# Recognizing a charged surface on a YhcH/YjgK/YiaL family protein

Charged and polar groups are already well served by water, so a binder must repay whatever solvation it strips away. This is the problem posed by a YhcH/YjgK/YiaL family protein from Eubacteriales, whose strands and loops mix acidic and basic side chains with scattered hydrophobic ones.

Target: MIFASTKAVACPYKYPEAIQKALDWLKDKDLASMEVGTYEIEGRDIYAMVQEVTTQPFEKRRAEKHELYLDIQYIVSGVERMGYVPYTGSEEILENPEGKDACFYTNLENEAFVDVTSGAYCIFFSNDIHRPCIAAGEPAAVKKVVLKVKEALL

Starting minibinder, 68 residues: MFVDPDVPAEVAKRIVNAISNDNGYDVKGFEIYKSTDSKSDKYYVEVAQDYYVVIIEDGVHVREVEEL

Here is the predicted structure of the unmutated complex.
Amino acid sequence: MIFASTKAVACPYKYPEAIQKALDWLKDKDLASMEVGTYEIEGRDIYAMVQEVTTQPFEKRRAEKHELYLDIQYIVSGVERMGYVPYTGSEEILENPEGKDACFYTNLENEAFVDVTSGAYCIFFSNDIHRPCIAAGEPAAVKKVVLKVKEALL
Amino acid sequence: MFVDPDVPAEVAKRIVNAISNDNGYDVKGFEIYKSTDSKSDKYYVEVAQDYYVVIIEDGVHVREVEEL
């Protein structure tokens, strides 16, 4: 799990090229006015989902993990709380949709939280259980981009 | 909108209409996947941060929409 910001000073380490390509797609765009939808960056190997969501109380949000893709969850406007815990392999499965790159978990222990603001993002790898779209206070509108990067490209 | 190649176009249309009607407005940003569970005509739908299970009857009729 990485928690970072595009507004921070230059990063002292280099991301893998596929991750940097996805982050570079965010540049030189009016993301606030961009239409909700799916945008291909490198076919289905690297793509962006532009989303408008309303944050919800923690108890209404599910924790999830992916296997084929990592997530870069970038906040355009608003504040979104995201939960995180490392996958150990012993967590209780709530739902495992066969044919969708998502597994849902319940009864997590030692979950950590970050409040993600405009220009900030989290990178959740295939071993990161994450809970997006949590209200940092009252439910509020968030504009966001979820970048999907196929982990085989790393 | 992304639609898994294994999802027939008519089924995708009916899923979009069913979820839009259930929400009471035109929902955008669908991603539709066919379940690999061979026991049912089941589909998984992602719309922003929301997930749905949709069950199709007789190959085309939306029998059930359940939010996960």

All structures and outcomes here are predictions, untested by experiment. Each round mutates the best design so far. Target residues are identified as such; all others belong to the binder.

## Round 1: T36R/A48S

Both positions lie in loops: T36 shares a backbone hydrogen bond with target E98, and A48 touches target Q51. Predicted binding is essentially unchanged, and the starting design stays. R36 adds contact with target G99, while the earlier interactions persist, plausibly because a backbone bond tolerates different side chains.

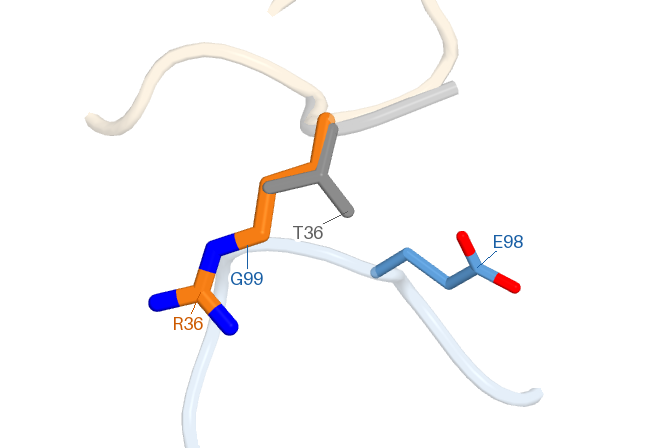
T36R beside target E98 and G99, with the old side chain gray, the new orange and the target blue. In every panel, a dashed line is a polar contact in that particular model; the text follows the consensus of the predictions, so the two can differ.

## Round 2: Y51S

Y51, on strand 3, hydrogen-bonds to target E64 and rests against target F104. The predicted loss is large. The variant has no reliable placement, suggesting that serine is too short to replace either the ring or its distant hydroxyl.

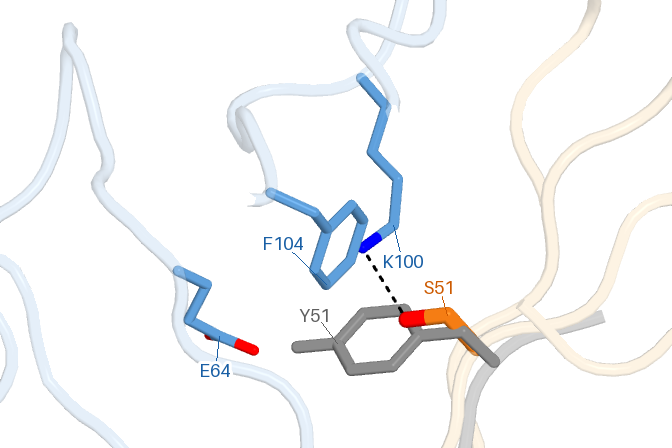
Y51S with target E64, K100 and F104.

## Round 3: F2W/D50N

Loop residue F2 leans on target R44, and strand 3's D50 forms a salt bridge with target R61. The modelled interface improves, and both mutations are kept. W2 also reaches target T38, while N50 hydrogen-bonds to target R61. The larger ring may help, though neither mutation is tested alone. Y33's bond to target R44 and A48's contact with target Q51 lapse.

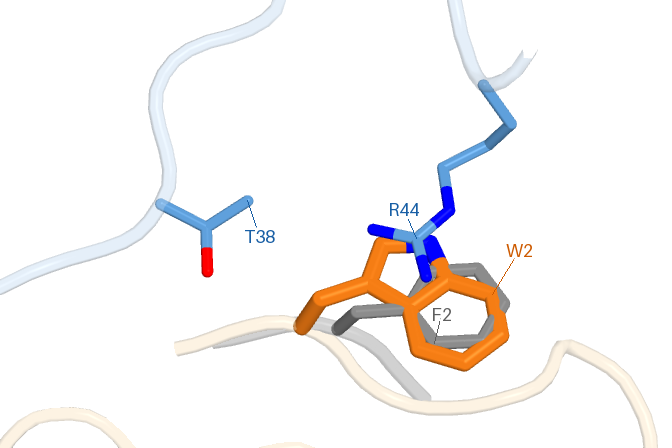
F2W with target T38 and R44.

## Round 4: G29Q/S38P/Q49G

Among these loop residues, G29 grazes target V36 and G37, and S38 has no steady partner. Q49 hydrogen-bonds to target Q51 and touches target V53, C133 and K144. The variant is predicted to bind more tightly and is carried forward.

Q29 meets target V36 and bonds to the backbone of target E52. D26 and K28 also settle against that valine, with K28 pairing with target E35. These additions may outweigh the losses at G49, which retains only its backbone bond to target R61. P38 stays unengaged.

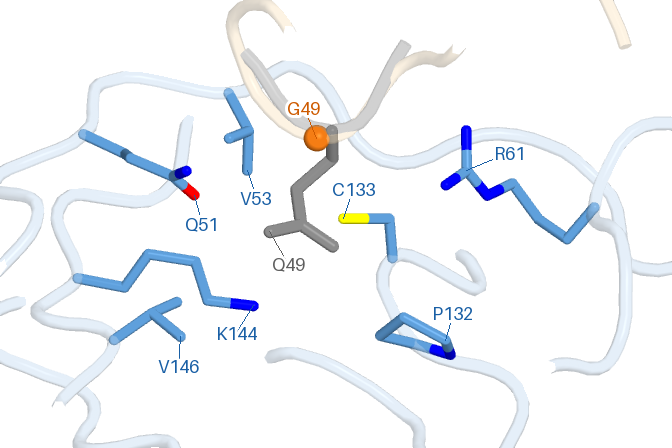
Q49G with target Q51, V53, R61, C133 and K144.

## Round 5: D26N/K28W/Y51F

D26 and K28 touch target V36, K28 pairs with target E35, and Y51 bonds to target E64. The combination underperforms badly in silico, with no dependable binding geometry. Removing both lysine's charge and tyrosine's hydroxyl is a likely cause.

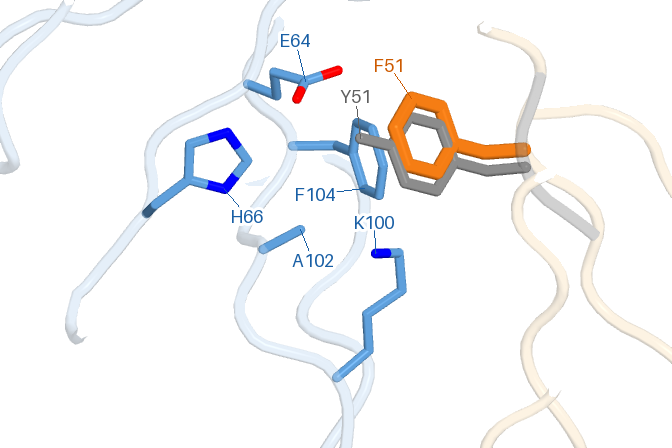
Y51F with target E64, H66, K100 and F104.

## Round 6: E31K/K34I/L68V

On strand 1, E31 hydrogen-bonds to target T38 and pairs with target R44, while K34 skims target E98 and G99. Terminal L68 touches target E95 and F104. A large predicted loss follows, and the binder's placement becomes uncertain. Repulsion between K31 and target R44 could contribute.

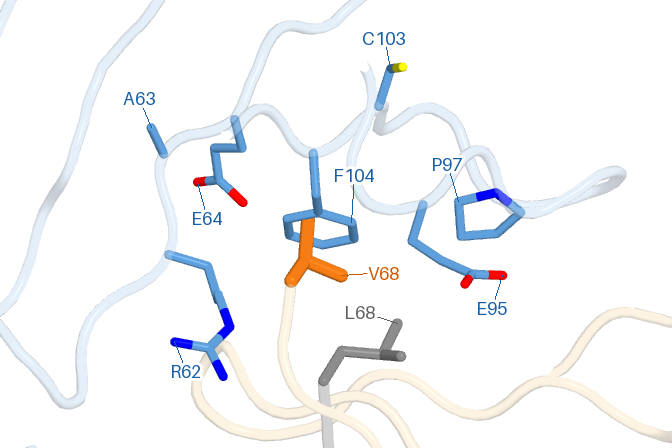
L68V, overlaid on the earlier pose, near target E95 and F104.

## Round 7: Y33Q/K34R

Strand 1's Y33 lies against target K100 and again bonds to target R44; K34 is peripheral. The modelled interface deteriorates. Q33 hydrogen-bonds to target K100, and R34 finds no partner. W2 gains contact with target E40 and Y47, and D4 replaces E31 in pairing with target R44. These rearrangements may not repay the missing aromatic ring.

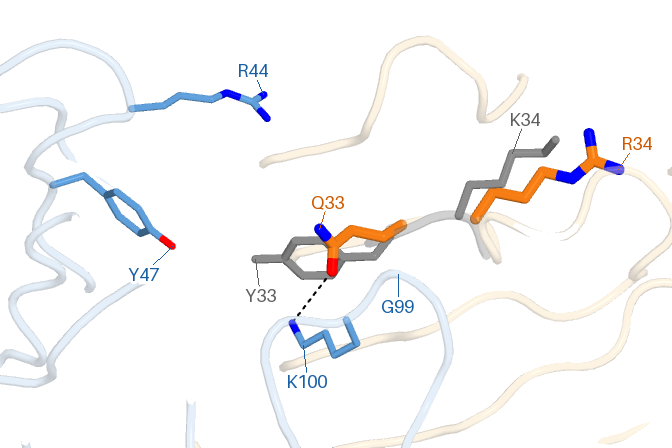
Y33Q/K34R with target R44, Y47, G99 and K100.

## Round 8: Q29N/E31Y/Y51L

Q29 bonds to the target's E52 backbone, E31 to its T38 and R44, and Y51 to its E64. The variant is predicted to bind far more weakly. No convincing complex emerges, perhaps because reach, charge and a hydroxyl are lost together.

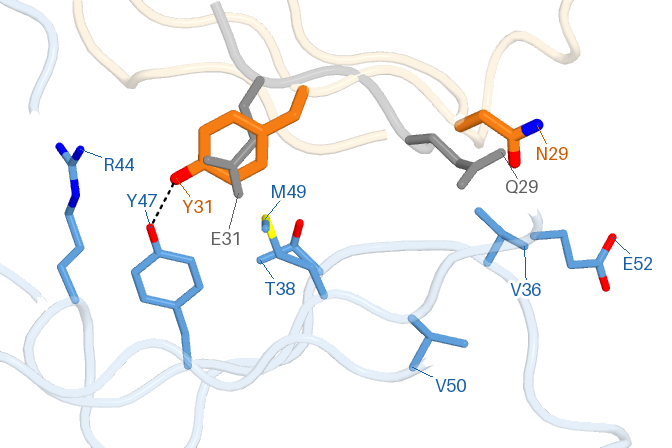
Q29N/E31Y with target V36, T38, R44, M49 and E52.

## Round 9: W2L/K28N

W2 rests on target R44, and K28 engages target E35 and V36. The predicted loss is severe. The binder shifts: L2 meets target V36, G37, M49 and Q51, and nearby residues take up target T38 and R44. D26, N28 and Q29 lose their hold, for which the new contacts apparently cannot compensate.

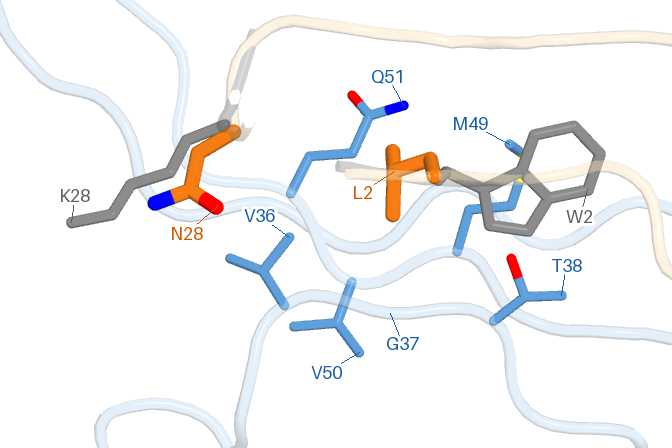
W2L/K28N, with the old binder overlaid on the new pose, near target V36, G37, M49 and Q51.

## Round 10: Q29Y/A48L

Q29 touches target V36 and bonds to target E52's backbone, while A48 brushes target E52 and V53. The modelled interface deteriorates sharply. No trustworthy pose remains; added bulk or the missing amide could be responsible.

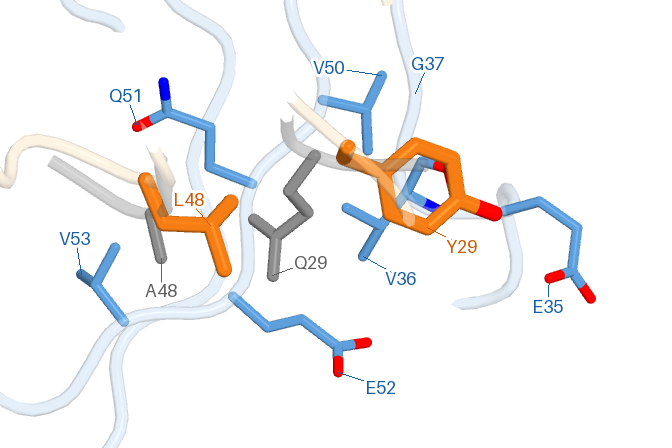
Q29Y/A48L with target V36, Q51, E52 and V53.

## Round 11: N21K

N21, in helix 1, makes no lasting target contact. The mutation brings a large predicted loss. K21 is also unengaged, yet D26 and K28 release target V36, and the salt bridge to target E35 breaks, while Q29 gains target G37. The effect seems indirect, and the contacts do not reveal its cause.

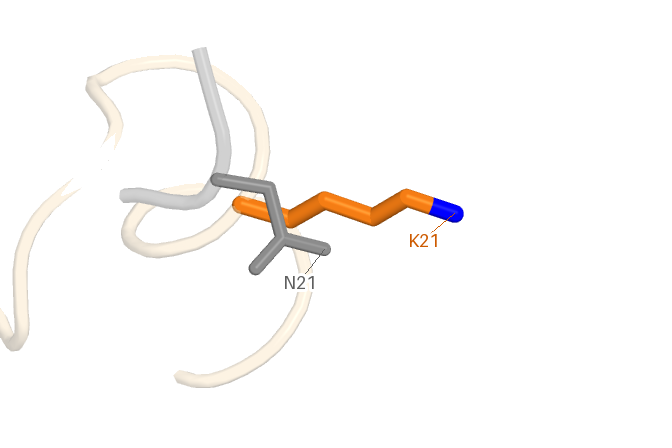
N21K, with no target residue near enough to draw.

## Round 12: E66R

E66, on strand 4, has no steady target partner. The variant outperforms the best design so far in silico and replaces it. R66 forms a salt bridge with target E95, so the gain probably comes from presenting a complementary charge to that acidic loop.

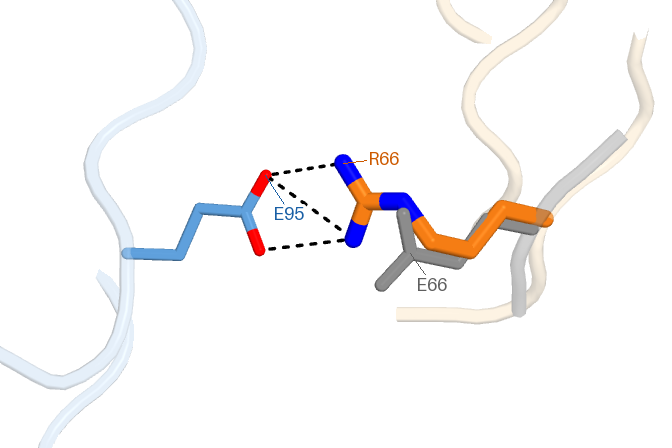
E66R with target E95.

## Round 13: A48G/Y51A

A48 lightly touches target E52 and V53, while Y51 nestles against target E64, K100 and F104. Much weaker binding is predicted. G48 keeps its slight contacts, but A51 loses the hydrogen bond and merely grazes target F104. K28 and E46 also lose some packing. As with serine, removing the tyrosine is the likely cause.

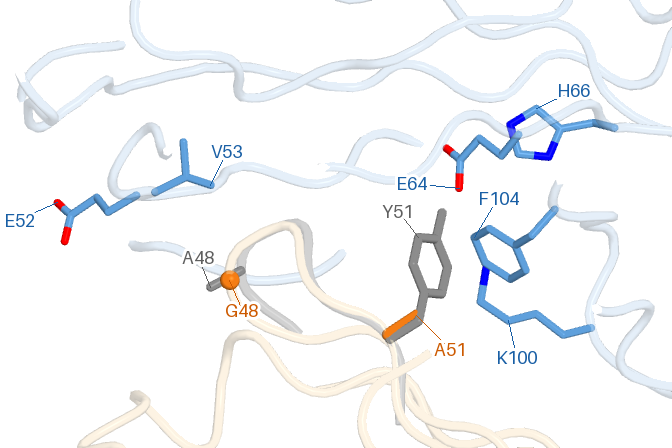
A48G/Y51A with target E52, V53, E64, K100 and F104.

## Round 14: Q29R/Y33R

Q29 engages target V36 and E52, and Y33 lies along target K100. The pair underperforms heavily in silico and cannot be placed reliably. R33 may be repelled by target R44 and K100, and R29 may fit less well than glutamine.

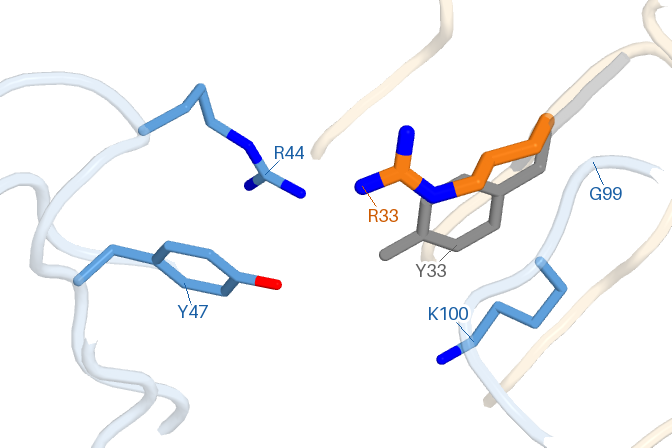
Y33R, overlaid on the earlier pose, near target R44, Y47, G99 and K100.

## Round 15: E31Q/G49H

E31 engages target T38, R44 and M49, while G49's backbone bonds to target R61. The result is a predicted loss. H49 adds hydrogen bonds to target Q51 and K144 and contact with target P132 and C133, but Q31 retains only target M49. The carboxylate's interactions may be worth more than histidine's additions.

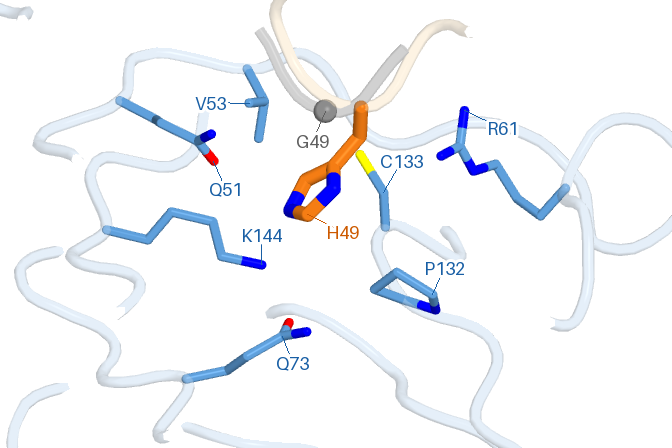
G49H with target Q51, R61, P132, C133 and K144.

## Round 16: V3I/K28R

Loop residue V3 has no regular target contact; K28 pairs with target E35 and touches target V36. The variant shows a predicted gain and is kept. I3 remains unengaged and R28 has the same partners as lysine, so the contacts leave the improvement unexplained.

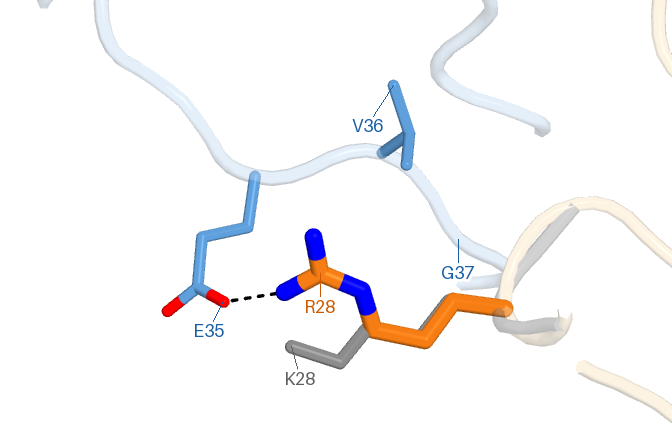
K28R with target E35, V36 and G37.

## Round 17: I19F/K39G

Neither I19, in helix 1, nor K39, in a loop, steadily touches the target. The modelled interface deteriorates. Their replacements are likewise unengaged, although T36 gains a bond to target G99's backbone and R28 loses packing against target E35. A change in the binder's own shape or flexibility is possible.

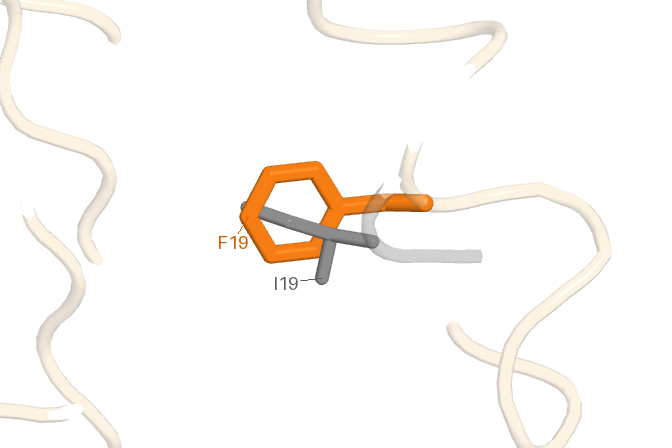
I19F, with no target residue near enough to draw.

## The final design: F2W/V3I/K28R/G29Q/S38P/Q49G/D50N/E66R

The best design comes from round 16. It far outperforms the start in silico, and its interface is predicted with confidence.

Final sequence: MWIDPDVPAEVAKRIVNAISNDNGYDVRQFEIYKSTDPKSDKYYVEVAGNYYVVIIEDGVHVREVREL

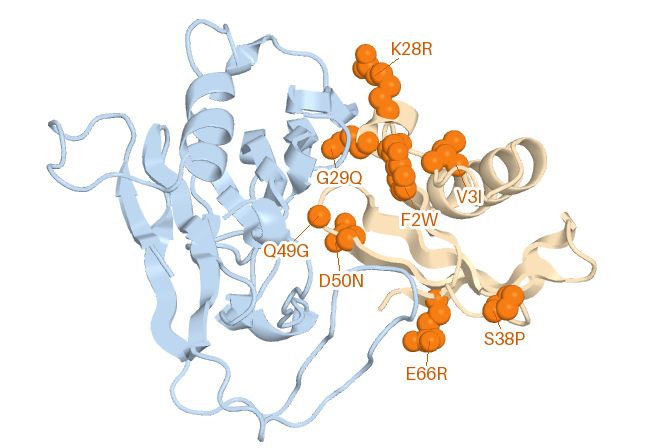
The final complex, with the target pale blue, the binder pale orange and mutated side chains as orange spheres.

## What this target wants

The predictions favor tyrosine at position 51, offering a hydroxyl to target E64 and a ring to target K100 and F104. Aromatic W2, Y33 and Y44 similarly lie against long, charged target side chains.

They also favor locally matched charges: bases at 28 and 66 for target E35 and E95, and an acid at 31 for target R44. E46 pairs with target K100, although, like Y44, it is never varied. Neutral N50 suffices opposite target R61.

Backbone hydrogen bonds complete the modelled interface. Glutamine at 29 reaches target E52's main chain, while the main chains of 36 and 49 meet target E98 and R61, with glycine sufficient at 49.

The predictions argue against shrinking Y51 or placing lysine at 21. Less directly, since these mutations come in combinations, they disfavor positive charge at 31 or 33, neutral residues at 28 or 31, and replacing Q29.